# Fitting a nanobody to a SpoVG family protein

The site on this bacterial SpoVG family protein posed a problem of mixed chemistry. Its strands exposed oily and aromatic side chains close to amides, lysines and backbone groups. A nanobody had to cover the nonpolar surface without stranding polar atoms that would otherwise bond to water.

Target sequence: MDTVSEIQIIPVKPKDGLIAFASFVINGKVYVGNVAVYTRPADHSIRLVYPQKTLPNGKSIHCVHPITRELGEAIEQAVFQRYKQVIPDELS

Starting nanobody: QVQLQESGGGLVQAGGSLRLSCAVSGIIVEFNMMYWYRQAPGKQRELVAIIASADLTYYADSAKGRFTISRDNTKNTVYLQMDNLKPEDTAVYYCNAQAFLKHYWGQGTQVTVSS

Predicted starting complex, target first:
């Protein structure tokens, strides 16, 4: 069973869907930082944008991301739960 | 050993401009969240700007349209371009880096805007 821990949230005033930046630890062993957190207005959930590097040719590639849907959803749920704990109840 | 060194502060008249620099060693600016904060006397430290991966940026309302955060990955340096400065912008400006589970702070640079 995969774990998501050490979740840190830096909330920002919402703009163009962006609501926070996040970092966390996977399975107690892998740190993932520099994750942008966006709201999904249609279903009251979040979308994560994992870290990217811009190559010399102008293209961007992801540096890290989950490769299974189950892990990706577990991260989203854990991040959103932590986000709701650190902001006021205005997110409804 | 992580070190952040701010520079570029000073006294400027209202309407003027300054560029702050944050020279960083011990971590790679390109791969880490970088921040500018400021603190005026008697006030809480407040976030000014963020630069994240792929140059995603965020600005506090007080900074929007006037300040620009950027970085030079070859010099491992972060900048804050501050234009149309107001007396309300008078504060000590701090560079901050998030690496792993820790935040690292510089010593700050004083910006004073006279009317």
């Amino acid at each position: 069973m995969d774990t998501v821990s050490e979740i840190q949230i830096i909330p920002v005033k919402p703009k163009d869907g962006l609501i926070a930046f996040a970092s966390f630890v996977i399975n107690g062993k892998v740190y993932v930082g520099n994750v942008a957190v966006y709201t999904r207005p249609a279903d009251h959930s979040i979308r994560l944008v994992y870290p990217q590097k811009t190559l010399p040719n102008g293209k961007s590639i992801h540096c890290v991301h989950p490769i299974t849907r189950e892990l990706g959803e577990a991260i989203e749920q854990a991040v959103f739960q932590r986000y709701k704990q650190v902001i006021p109840d205005e997110l409804s | 050993q992580v070190q952040l060194q701010e520079s570029g502060g000073g006294l400027v008249q209202a309407g003027g401009s300054l560029r702050l620099s944050c020279a960083v060693s011990g971590i790679i600016v390109e791969f880490n969240m970088m921040y500018w904060y400021r603190q005026a006397p008697g006030k809480q430290r407040e976030l000014v700007a963020i630069i994240a991966s792929a140059d995603l940026t965020y600005y506090a309302d007080s900074a929007k349209g006037r300040f620009t955060i950027s970085r030079d990955n070859t010099k491992n340096t972060v900048y804050l371009q501050m234009d149309n400065l107001k007396p309300e912008d008078t504060a000590v400006y701090y560079c901050n880096a998030q690496a792993f589970l820790k935040h690292y702070w510089g010593q700050g640079t004083q910006v004073t805007v006279s009317s």

Every structure and outcome here came from prediction, and no binding was measured. Numbering runs sequentially along each chain, without an antibody scheme. Each trial made swaps in the binder and was compared with the reference, the best design so far. Swaps were carried forward only when a trial beat it.

## Trial 1: N32F, S53P, L101Y

N32, in CDR1, grazed the target's N34. S53, in CDR2, hydrogen-bonded to the target's N34 and Q52 backbone and lay against P51. L101, in CDR3, touched the target's E6 and bonded through its backbone to Q8.

Predicted binding was weaker, and the variant had no reliable placement. Proline lacks serine's hydroxyl and backbone NH, a plausible cost, but either new aromatic ring could also have contributed.

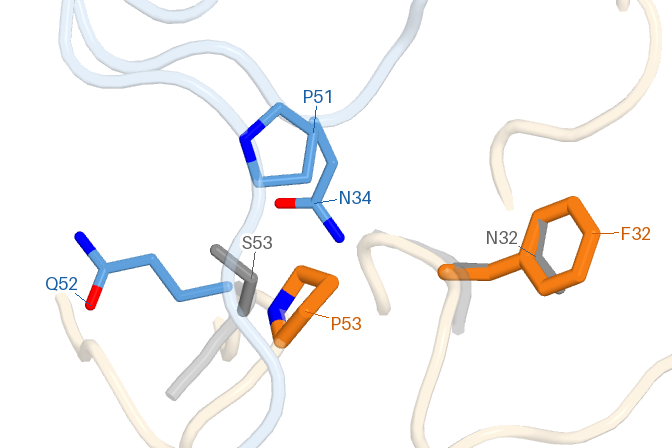
S53P and N32F overlaid on the earlier pose near target N34, P51 and Q52, with old side chains gray, new ones orange and target residues blue. Here and below, any dashes link polar atoms that lie close in one sampled model; only those that persist from model to model count as bonds in the text.

## Trial 2: T57W, F100G

T57, in CDR2, had no consistent target contact. F100, in CDR3, rested against the target's Y31 and hydrogen-bonded to it through the backbone.

The modelled interaction got weaker, with no dependable pose. One swap added a ring and the other removed one, and their effects could not be separated.

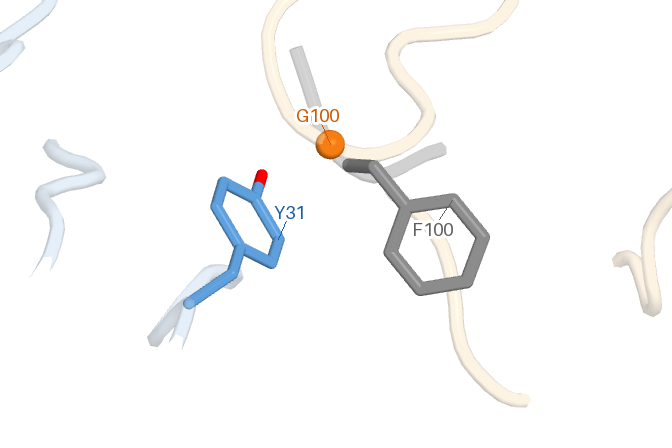
F100G beside target Y31.

## Trial 3: M33F, A54V

M33, in CDR1, lay against the target's F21 and N34, while A54, in CDR2, only brushed the target's Q52 and T54.

This pair was computed to be unfavorable, and its position on the target was uncertain. A rigid ring may have fitted less easily than flexible methionine, or branched valine may have suited its polar surroundings poorly.

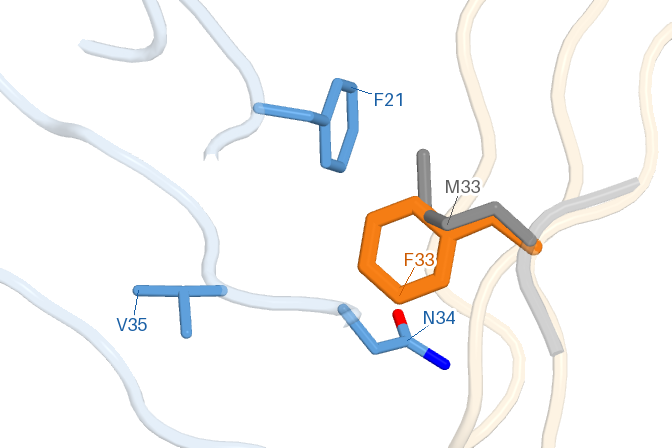
M33F overlaid on the earlier pose, with target F21, N34 and V35.

## Trial 4: S53T, L56F

S53 bonded to the target's N34 and Q52 backbone, and L56, also in CDR2, leaned on the target's F21.

Predicted binding came out weaker, without a trustworthy pose. Both swaps kept the general chemistry but added bulk, suggesting that shape mattered at one or both positions.

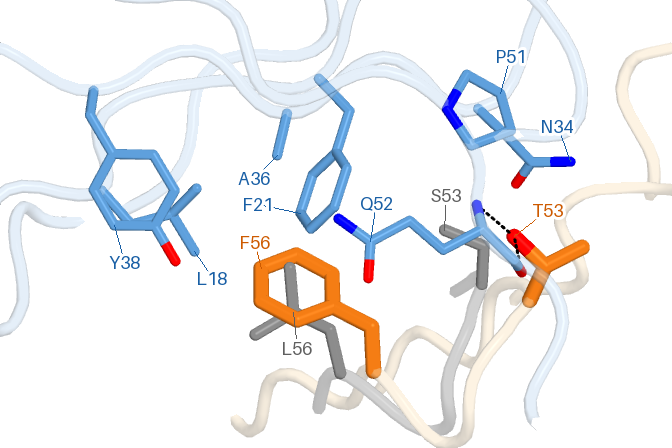
S53T and L56F among target L18, F21, N34, A36, Y38, P51 and Q52.

## Trial 5: A54N, Y58G

A54 made only glancing contact with the target's Q52 and T54. Y58, in CDR2, covered the target's V12 and K13 and hydrogen-bonded to the K13 backbone.

The modelled interaction got stronger, and this design became the reference. N54 met the target's Q52 and bonded to both the side chain and backbone of T54. G58 hardly reached the target, but binder Y59 now formed a backbone-to-backbone hydrogen bond with target K13. Binder Q98 gained a bond to target Y31, and binder L101 reached target V25. In the framework, D61 lost its salt bridge to target K13, while K64 lost its like-charge encounter with target K15.

The amide probably suited its polar neighbors, and removing the ring may have let the backbones approach. Neither swap was tested alone.

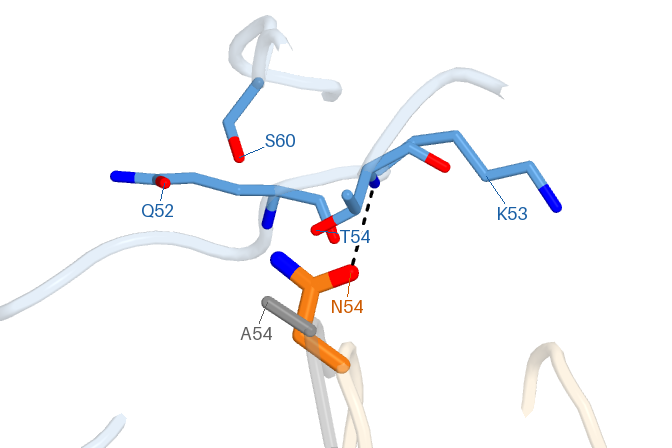
A54N with target Q52, K53, T54 and S60.

## Trial 6: F31N, I50Y

The backbone of binder F31, in CDR1, hydrogen-bonded to the target's N34. I50, in CDR2, sat against the target's F21.

Predicted binding was much weaker, and no convincing pose emerged. Tyrosine may have crowded a nonpolar contact. Asparagine could in principle have kept the backbone bond, but the lost ring may have supported the loop.

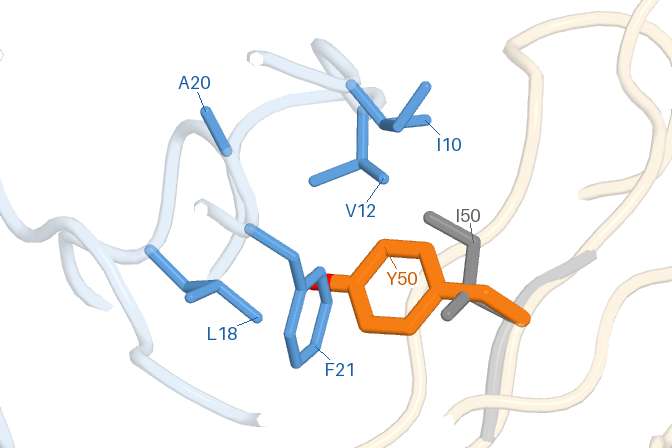
I50Y overlaid on the earlier pose, with target I10, V12, L18, A20 and F21.

## Trial 7: S53N, F100M

S53 now nestled against the target's N34, still bonding through its backbone. F100 retained its contact and backbone bond with the target's Y31.

The swaps were computed to be strongly unfavorable, leaving the pose unresolved. Space around serine may have been tight, although every replacement there had come with other changes.

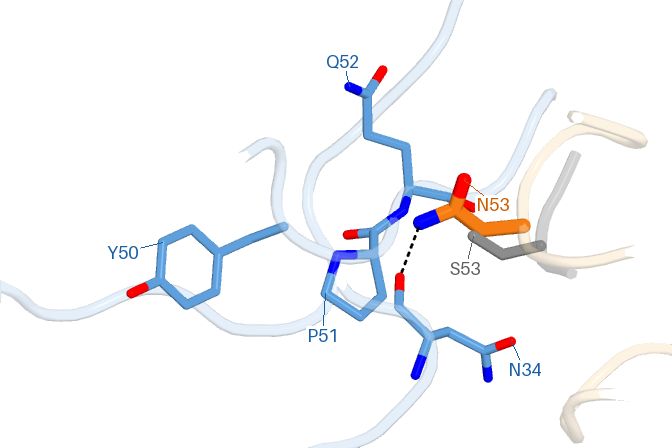
S53N with target N34, Y50, P51 and Q52.

## Trial 8: N54W, L56V, F100V

N54 touched the target's Q52 and bonded to T54. L56 contacted the target's L18 and F21, and F100 lay against the target's Y31.

The modelled interaction got far weaker, with no reliable arrangement of the partners. Tryptophan could not reproduce the amide's bonding pattern, and the valines had shorter reach. Any of these changes might have mattered.

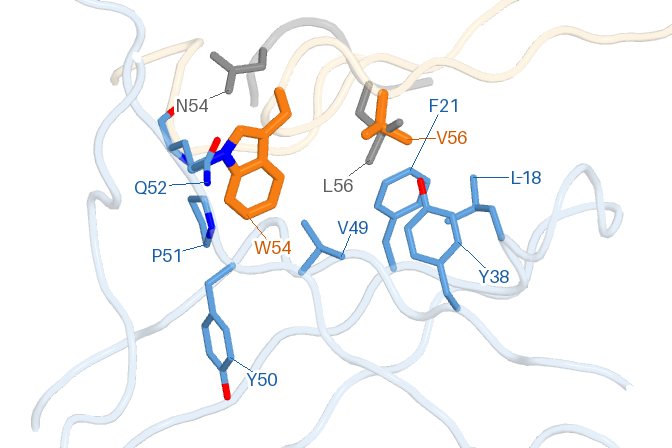
N54W and L56V among target L18, F21, Y38, V49, Y50, P51 and Q52.

## Trial 9: F100T

F100 held its ring against the target's Y31 and bonded to that residue through its backbone.

Predicted binding was stronger, making this the reference. T100 still touched the target's Y31, but the backbone bond disappeared, as did binder N54's close contact with target Q52. The contacts did not explain the gain, though this lone swap showed that the model needed no ring here.

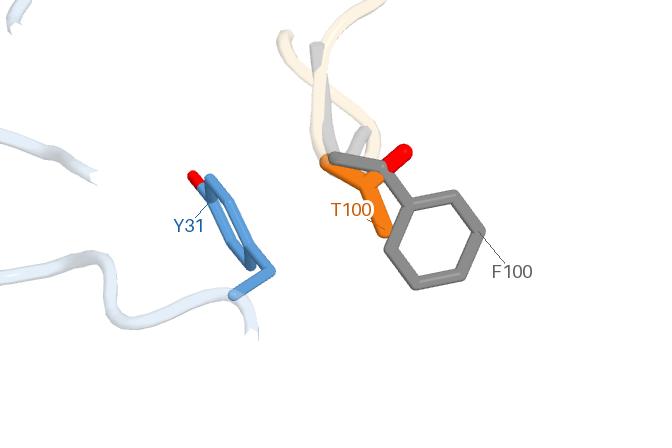
F100T beside target Y31.

## Trial 10: T57W

T57 skimmed the target's L18 and F21.

On its own, the swap was computed to be highly unfavorable, and the binder's placement became uncertain. Tryptophan was perhaps hard to accommodate in this version of CDR2.

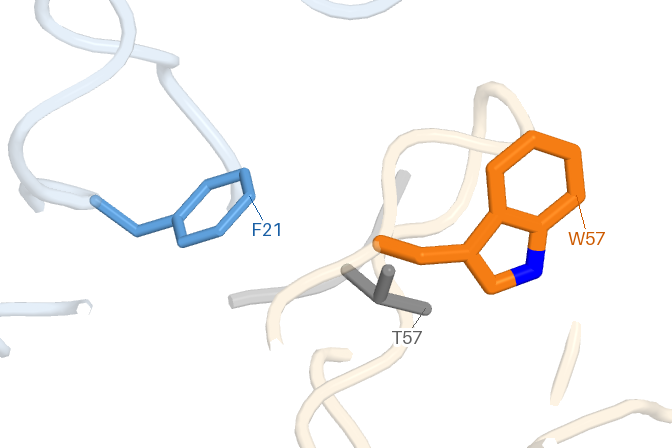
T57W near target F21.

## Trial 11: T100G, L101I

T100 contacted the target's Y31, and L101 lay against the target's E6.

The modelled interaction got stronger, and both swaps entered the reference. G100 only grazed the target's Y31, while I101 kept the E6 contact and made a backbone hydrogen bond to target Q8. Glycine's flexibility may have helped its neighbor settle, though isoleucine could have been responsible. Glycine's presence here suggested that it had not necessarily been the problem in trial 2.

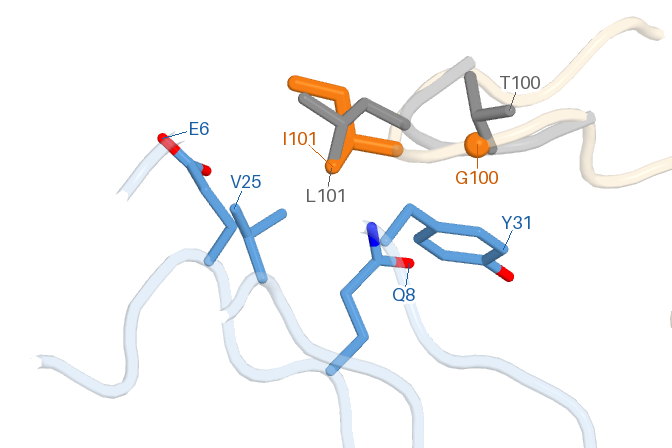
L101I and T100G with target E6, Q8, V25 and Y31.

## Trial 12: N54D, G100S

N54 bonded to the side chain and backbone of the target's T54. G100 made little contact with the target's Y31.

Predicted binding was weaker. D54 lost the bonds to target T54 and merely brushed Q52, while S100 regained contact and a backbone bond with target Y31. Aspartate resembles asparagine in shape but is charged and lacks the amide hydrogen donor. That was a plausible cause, although serine was not ruled out.

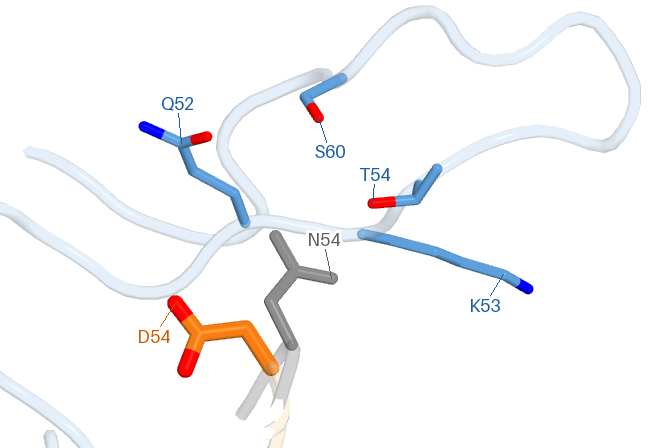
N54D with target Q52, K53, T54 and S60.

## Trial 13: F31L, I101H

Binder F31 made its backbone bond to the target's N34. I101 touched the target's E6 and bonded through its backbone to Q8.

The modelled interaction weakened sharply, and no credible pose remained. Histidine may have fitted poorly where aliphatic side chains had served, or leucine may have supported CDR1 less well than phenylalanine.

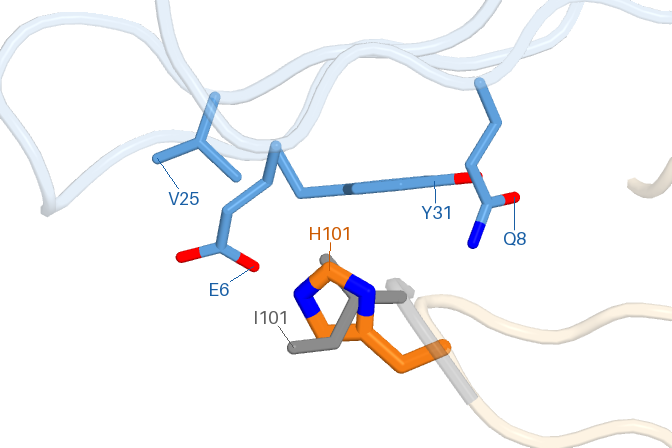
I101H with target E6, Q8, V25 and Y31.

## Trial 14: T57W

In the reference that now carried G100 and I101, T57 still just reached the target's L18 and F21.

Predicted binding was far weaker. This time there was a pose, in which W57 made the same faint contacts and binder N54 lost its bond to the side chain of target T54. The added bulk apparently bought no useful contact.

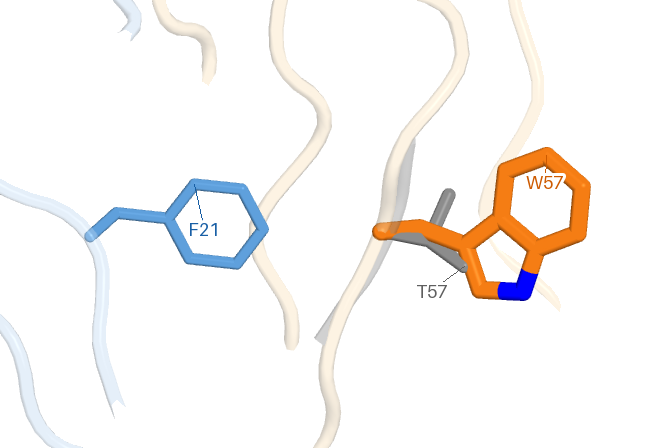
T57W near target F21.

## Trial 15: T57W, Y59S, I101L

T57 lightly touched the target's L18 and F21. Y59, in CDR2, paired its backbone with that of target K13. I101 contacted the target's E6 and bonded to Q8.

The combination was computed to be favorable and became the reference. W57 made a backbone hydrogen bond to target K15, and S59 kept the pairing with target K13. L101 contacted the target's E6 and V25 but lacked the Q8 bond. Target Q8 also lost a bond from binder H103 and gained one from binder Y35.

Because T57W alone had weakened predicted binding to this same reference's target site, its companions evidently mattered. Shrinking position 59 may have made room for tryptophan, but the restored leucine could also have helped.

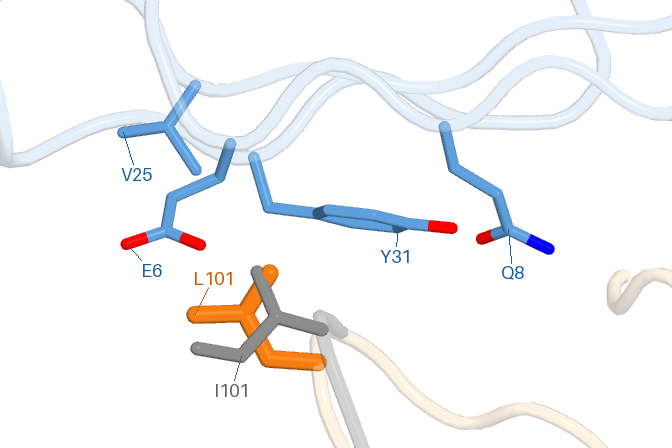
I101L with target E6, Q8, V25 and Y31.

## Trial 16: G58P

G58 lay at the fringe of the target's V12 and F21.

The modelled interaction got much weaker, and the pose could not be established. Proline restricts backbone angles, so it probably disturbed the stretch where binder W57 and S59 bonded to the target.

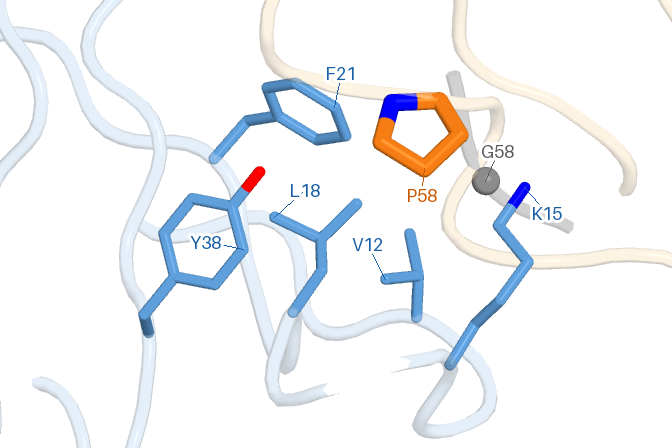
G58P overlaid on the earlier pose, with target V12, K15, L18, F21 and Y38.

## Trial 17: Y35F, L56F

Y35, in CDR1, bonded to the target's Q8 and rested on I10. L56 contacted the target's F21.

Predicted binding was substantially weaker. F35 kept the I10 contact but, lacking a hydroxyl, lost the Q8 bond. F56 spread across the target's F21, A36, Y38 and V49. The wider contact either failed to offset the missing bond or was itself a strained fit.

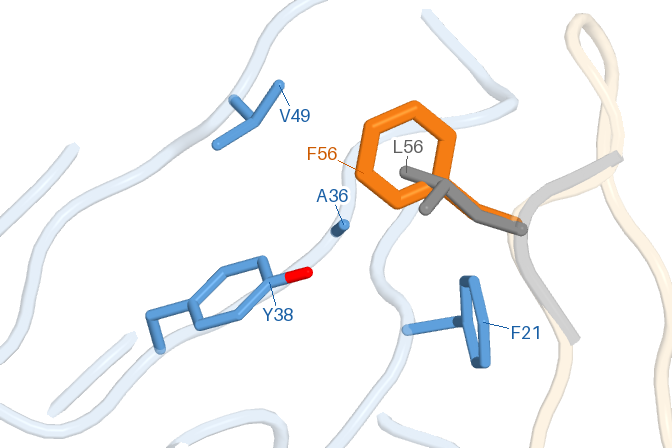
L56F with target F21, A36, Y38 and V49.

## The final design

The best design came from trial 15: QVQLQESGGGLVQAGGSLRLSCAVSGIIVEFNMMYWYRQAPGKQRELVAIIASNDLWGSADSAKGRFTISRDNTKNTVYLQMDNLKPEDTAVYYCNAQAGLKHYWGQGTQVTVSS

It differed from the start by A54N, T57W, Y58G, Y59S and F100G. Its predicted binding was far stronger, and its interface was modelled with confidence.

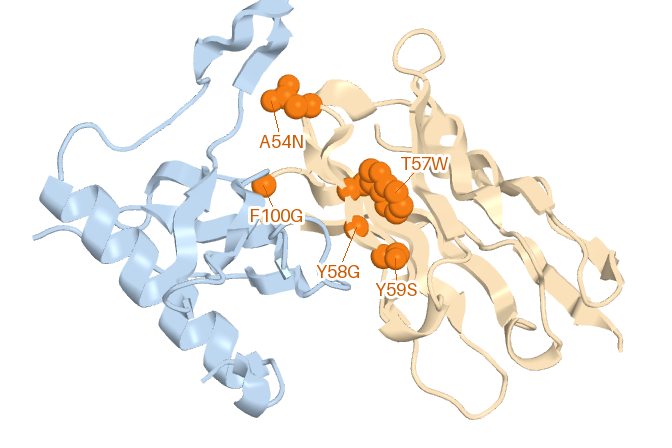
The final complex, with the target pale blue, the binder pale orange and side chains that differ from the start as orange spheres.

## What this target wants from a binder

The predictions favored moderate-sized nonpolar side chains over the target's strands: binder L47 and I50 against target I10, binder I50, A52 and L56 against target F21, and binder L101 against target E6 and V25.

Around these, they favored neutral polar groups. Binder Y35 and Q98 bonded to target Q8, with Q98 also reaching target Y31. Binder N54 offered an amide near the target's Q52 and T54, finally bonding to the Q52 backbone. Target N34 took backbone bonds from binder F31 and a small S53, with M33 alongside.

The favored CDR2 stretch of W57, G58 and S59 used its backbone to engage the target's K15 and K13, and position 100 did well with a small residue. The clearest things to avoid were proline at 58 and tryptophan at 57 without its accompanying swaps. Extra bulk at 33, 50, 53 or 56, aspartate at 54 and loss of the Y35 hydroxyl were also disfavored, though only in combination with other changes.